Client: The target is the competence transcription factor from Bacillaceae: MKVKENYIIHPDFMYIFGVFDRNAKLCTIVRELNRTFIVDKSPLEILNDSIRCIGFDLRGAMKTAQLFLGNKHMCPVMINPIHKICVFPNKSAKHPDAMWFNPTHIIRTNTLRRNTKVEFSNGLVIIVPSKLYSFNHKLQTADQYMKMTNRITNNPPTIKKGPKKGA

The starting design is an 80-residue minibinder: MYRKISKKEKDNPEKYLNVLMDQFFNLQYLARVGGASKRFIRKELKDVKKELKDHYKKYGKSEDGNDLEDRVDDLIRELR

How does it sit?

Consultant: Every structure and outcome here is computed from predicted interfaces, not measured. The binder leads with its second helix. Its Asp22 forms a salt bridge with target Arg31, Phe25 rests against target Met1, Phe17 and Ile29, and Asn26 hydrogen-bonds to the backbone of target Ile127. Binder Tyr29, Leu30 and Val33 gather around target Pro129, while binder Arg32 pairs with target Asp97.

Client: What happens when the binder takes Leu30Ser, Arg32Glu and Val33Thr?

Consultant: It becomes a far poorer predicted binder, with no reliable placement. Leu30 and Val33 offer nonpolar surface to target Pro129, and both turn polar. Glu32 would also put a negative charge near target Asp97, replacing a salt bridge with likely repulsion. Any of these could contribute.

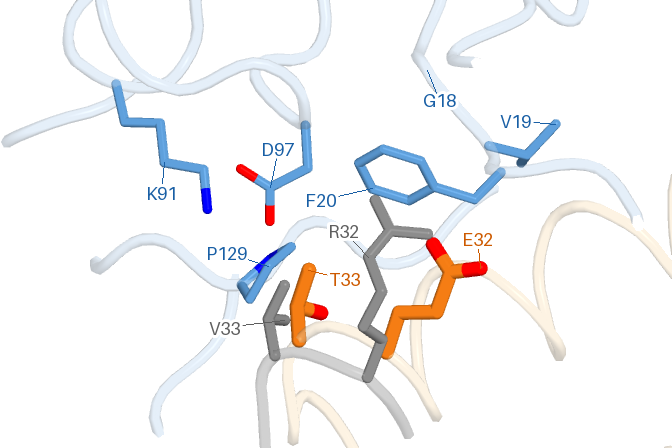
Arg32Glu and Val33Thr near target Phe20, Asp97 and Pro129, with old side chains gray, new ones orange and target residues blue. Dashes in these pictures mark polar contacts in a single prediction; a bond that most other predictions lack is treated as absent in the text.

Client: And Arg32Tyr with Gly35Thr and Ala36Asn?

Consultant: That step is computed to be unfavorable. Tyr32 lies against target Phe20 and Asp97 but loses the salt bridge and a hydrogen bond to the backbone of target Gly18. In the binder's loop, the hydrogen bond to target Asn115 passes from position 35 to Asn36. Losing the charge pair is one plausible cost.

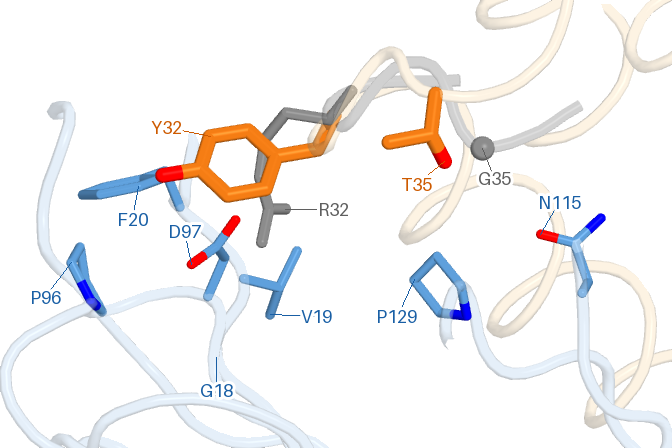
Arg32Tyr and Gly35Thr beside target Phe20, Asp97 and Asn115.

Client: What about Val19Thr, Asp22Gln and Leu30Ala?

Consultant: The modelled interface deteriorates sharply, leaving no dependable pose. Val19 has no lasting target contact, so suspicion falls on the others: neutral glutamine cannot keep the salt bridge to target Arg31, and alanine probably cannot fill leucine's space against target Ile127 and Pro129.

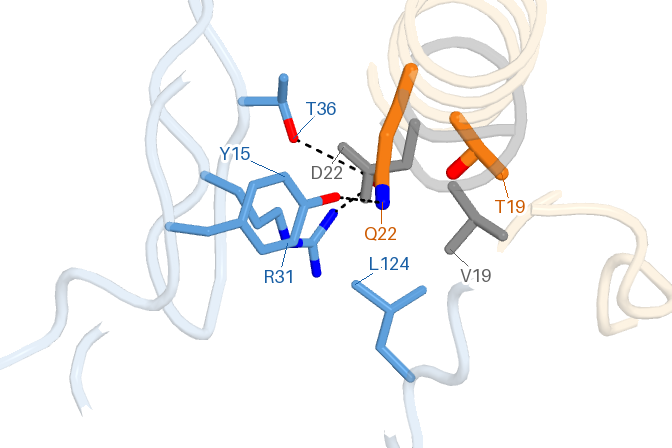
Asp22Gln and Val19Thr with target Arg31, Thr36 and Leu124.

Client: How does Tyr29His fare alone?

Consultant: It gives a better predicted binder, which replaces the starting design as the incumbent. Histidine keeps tyrosine's packing against target Phe17, Asp97, Met99 and Pro129, though the hydrogen bond to the Asp97 backbone goes. The smaller ring may fit more comfortably, but the contacts alone don't explain the gain.

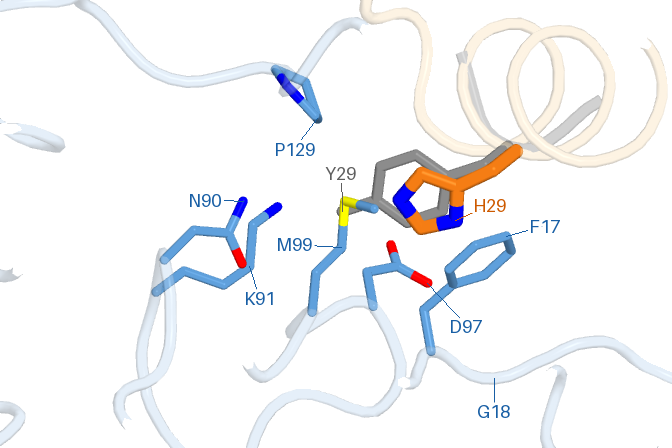
Tyr29His among target Phe17, Asp97, Met99 and Pro129.

Client: And Phe25His, one helical turn earlier?

Consultant: This is computed to be strongly unfavorable, and the binder has no convincing placement. In the incumbent, Phe25 meets target Met1 and Ile29. That hydrophobic patch probably suits a large nonpolar ring much better than a smaller, polar one.

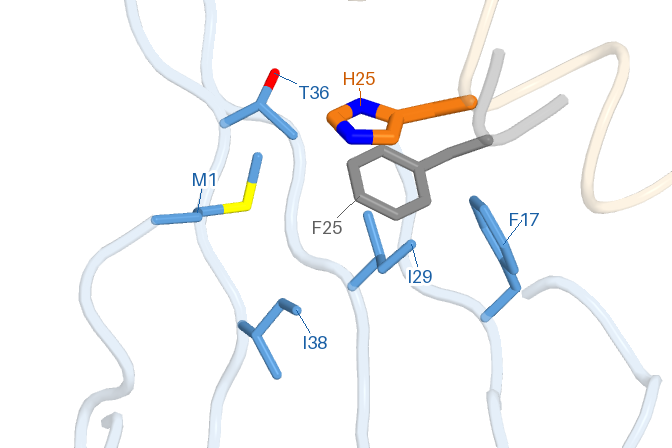
Phe25His facing target Met1, Phe17 and Ile29.

Client: What do Arg3Leu, Phe25Met and Asp67Asn do?

Consultant: They make a much poorer predicted binder. Met25 still reaches target Met1 and Ile29, though without a flat ring. Leu3 loses arginine's hold on target Val125 and the Gly123 backbone, Asn67 loses a faint contact with target Met1, and binder Tyr2 shifts from target Val125 and Ile127 to Leu112. The causes cannot be separated here.

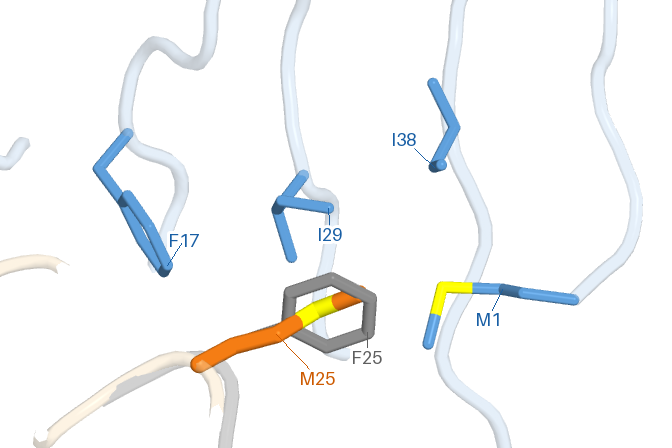
Phe25Met with target Met1, Phe17, Ile29 and Ile38.

Client: What comes of Gln28Ala?

Consultant: The modelled interface is essentially unchanged, and the incumbent stays. Gln28 only grazes target Val19, so removing that contact apparently costs little.

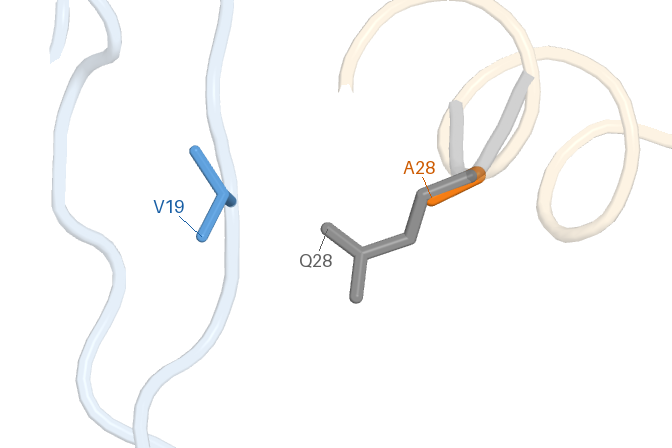
Gln28Ala next to target Val19.

Client: How about Asn18Leu, Gly35Ala and Ala36Met?

Consultant: The modelled interface improves, and all three join His29 in the incumbent. Where Asn18 has no stable contact, Leu18 lies along target Arg31, Asn34, Arg35 and Thr36. Ala35 keeps the backbone hydrogen bond to target Asn115 and adds packing against Pro129, while Met36 reaches target Leu112 and Ile127. Extra nonpolar contact at both ends of the helix probably helps, though no single substitution can take the credit.

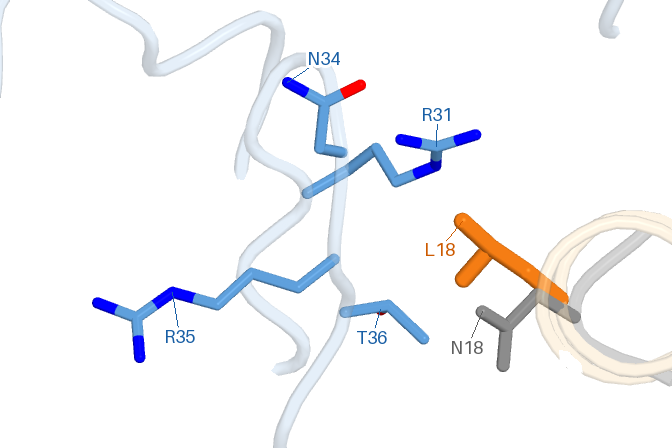
Asn18Leu alongside target Arg31, Asn34, Arg35 and Thr36.

Client: And Gln28Ile?

Consultant: It is computed to be unfavorable. Isoleucine merely brushes target Val19, as glutamine does, so the contacts offer no explanation. Its branching near the backbone may suit the helix less well than glutamine or alanine.

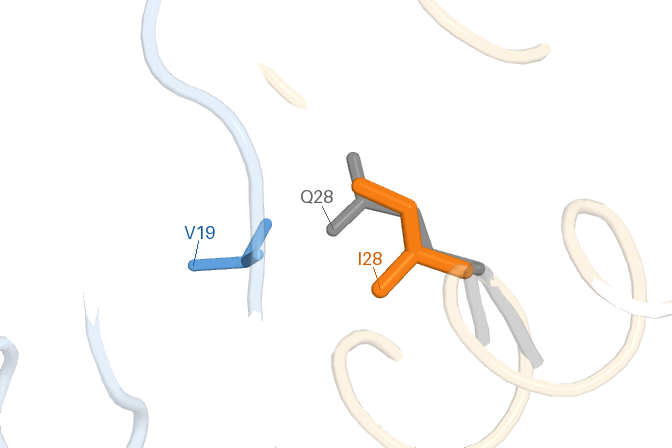
Gln28Ile next to target Val19.

Client: What follows from Met21Ile, Asn26Ser and His29Leu?

Consultant: The result is a far poorer predicted binder. Ile21 still meets target Met1, but the short Ser26 loses packing against target Ile126 and the hydrogen bond to the Ile127 backbone. Leu29 keeps target Phe17, Asp97 and Met99 while letting go of Pro129. The losses at 26 and 29 are the likelier causes.

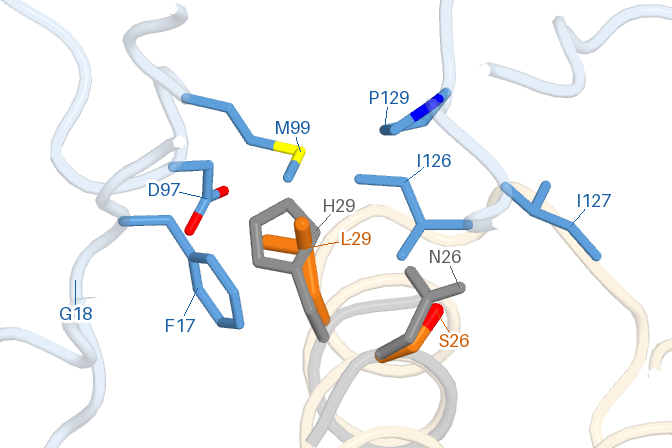
His29Leu and Asn26Ser near target Phe17, Asp97, Ile127 and Pro129.

Client: And Arg3Leu, His29Trp and Ala35His together?

Consultant: The modelled interface deteriorates greatly. Trp29 reaches further, to target Asn90 and Val128, and hydrogen-bonds to the Asp97 backbone. However, Leu3 drops the hydrogen bond to target Gly123, and His35 the one to target Asn115. The bulkier rings may disturb the fit; reaching more residues need not help.

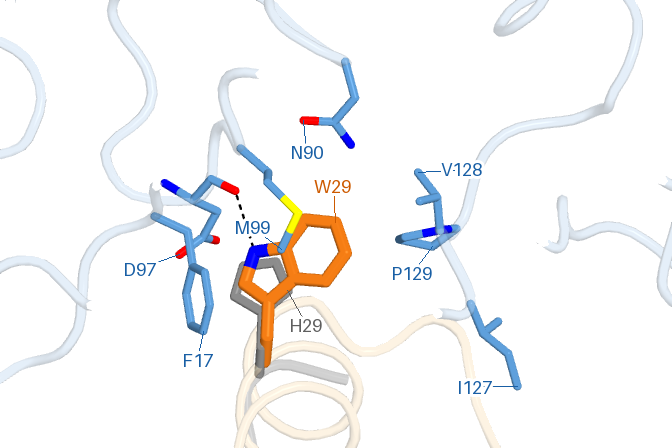
His29Trp among target Phe17, Asn90, Asp97 and Val128.

Client: How do Arg3Tyr, Leu30His and Asp64Ser compare?

Consultant: They are computed to be highly unfavorable. Tyr3 and His30 both hydrogen-bond to the backbone of target Ile127, yet binder Asn26, Ala35 and Phe40 lose contacts with target Ile126, Asn115 and Ile127, respectively. Ser64 gives up only a glancing contact with target Met1. The new bonds may come at the expense of the surrounding fit.

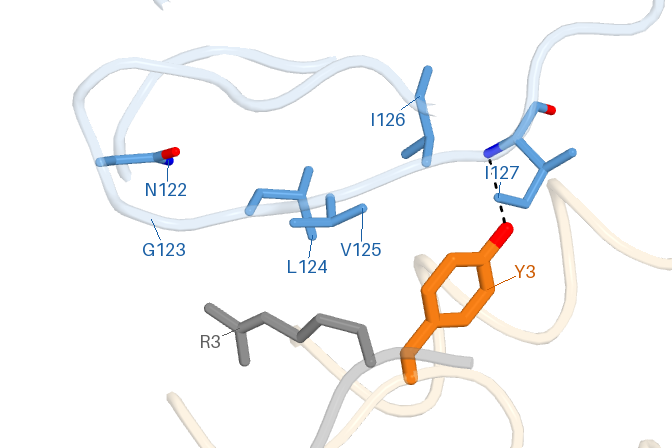
Arg3Tyr along target Gly123, Val125, Ile126 and Ile127.

Client: What about Tyr2Phe, Glu9Thr and Met21Ile?

Consultant: This step is computed to be favorable, and all three enter the incumbent. Their own contacts hardly explain it: Phe2 only skims target Val125 and Ile127, Thr9 has no steady partner, and Ile21 stays against target Met1. Nearby shifts may matter, as the binder's own Met1 gains a backbone hydrogen bond to target Lys117, and its Arg3 pairs with target Glu119, albeit near the like-charged Arg108. Some contacts also lapse, including binder Ala35's bond to target Asn115.

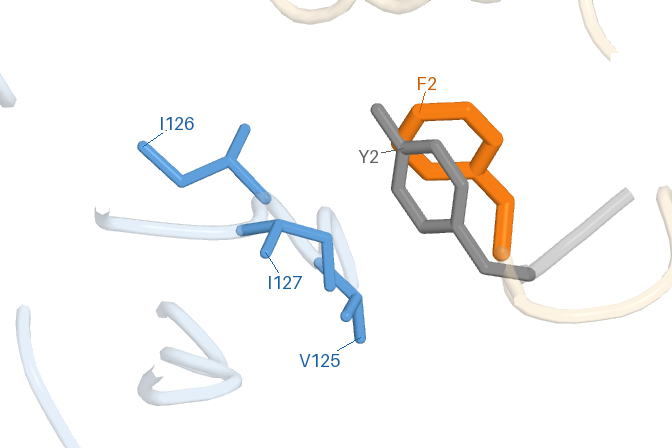
Tyr2Phe beside target Val125, Ile126 and Ile127.

Client: What is the effect of Leu18Glu, Phe25Tyr and Ala35Lys?

Consultant: It is a comparable predicted binder, so the incumbent stands. Glu18 trades packing against target Arg31 for a salt bridge and bonds to the Thr36 backbone. Tyr25 leaves target Met1, keeps Ile29 and adds Phe17, Val19 and Ile38. Lys35 restores the backbone bond to target Asn115, while hydrogen bonds to target Lys117 and Met1 disappear elsewhere. Gains and losses may cancel.

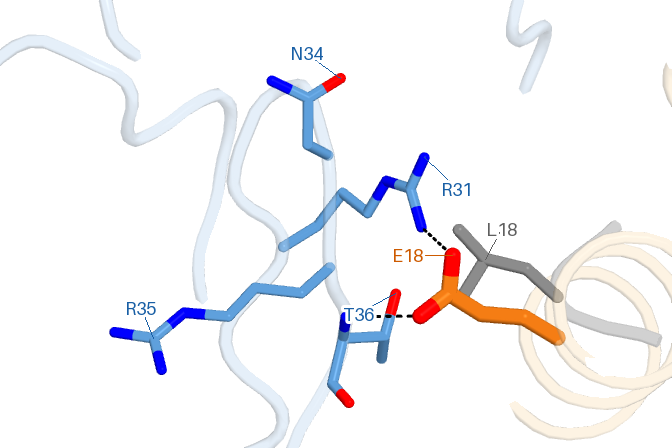
Leu18Glu with target Arg31, Arg35 and Thr36.

Client: And Phe25Ile by itself?

Consultant: The modelled interface deteriorates. Ile25 contacts target Met1, Phe17 and Ile29, but binder Leu18 slips off target Arg35 and Thr36, and binder Ile21 off target Met1. Hydrophobicity alone seems insufficient; the ring's shape may help seat this stretch of helix.

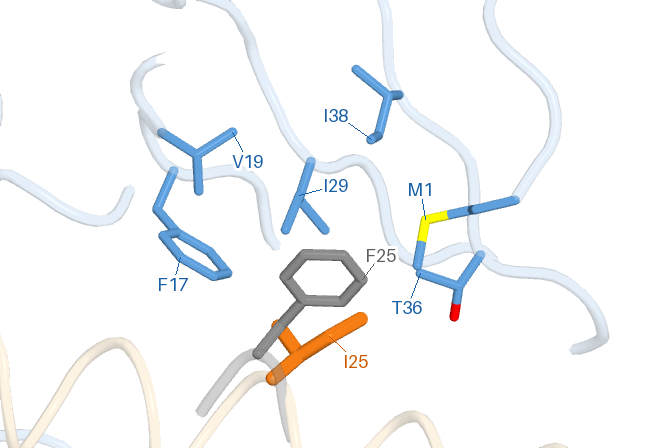
Phe25Ile facing target Met1, Phe17 and Ile29.

Client: What does Arg3Leu do alone?

Consultant: It is computed to be about neutral and is not kept. Leucine gives up the bonds to target Glu119 and Gly123, but removes the like charge near target Arg108 and packs against Val125 and Ile127. This suggests its companions drove the earlier losses involving Arg3Leu, although the incumbent has since changed.

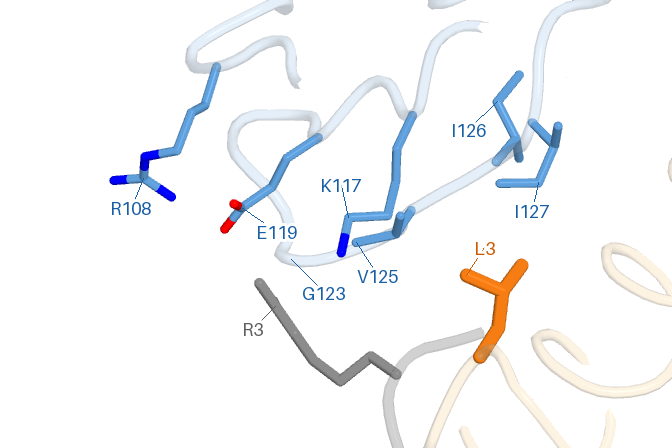
Arg3Leu near target Arg108, Glu119, Val125 and Ile127.

Client: Which design comes out best overall?

Consultant: The incumbent carrying Tyr2Phe, Glu9Thr, Asn18Leu, Met21Ile, Tyr29His, Gly35Ala and Ala36Met is a far better predicted binder than the start, with a confidently modelled interface. Its sequence is: MFRKISKKTKDNPEKYLLVLIDQFFNLQHLARVGAMSKRFIRKELKDVKKELKDHYKKYGKSEDGNDLEDRVDDLIRELR

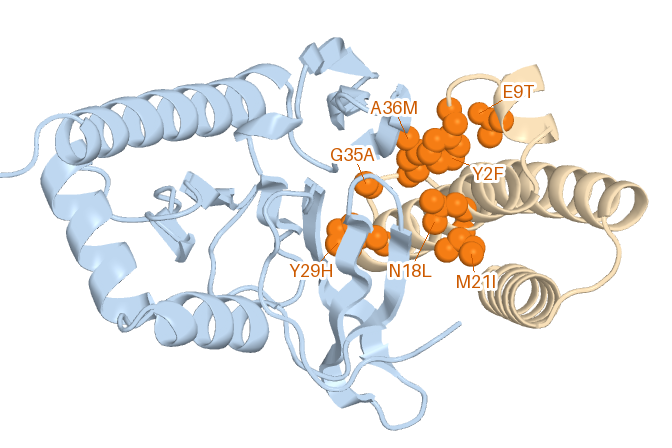
The whole final complex, with the target pale blue, the binder pale orange and side chains that differ from the start as orange spheres.

Client: So what does this target want from a binder?

Consultant: The predictions favor a helix with a closely fitted middle and a salt bridge on either side. The clearest evidence supports phenylalanine at binder position 25, against target Met1 and Ile29, with tyrosine possibly tolerated, and histidine over tyrosine at 29. Grouped substitutions suggest keeping Asp22 opposite target Arg31, Arg32 opposite target Asp97, Asn26 on the target Ile127 backbone, and nonpolar Leu30 and Val33 by target Pro129. Binder Leu18, Ala35 and Met36 are favored as a set, while position 3 accepts leucine and 28 accepts alanine.

The predictions disfavor histidine or isoleucine at 25, isoleucine at 28, and combinations that remove the helix's salt bridges, shrink Leu30 or make it polar, or put leucine or tryptophan at 29.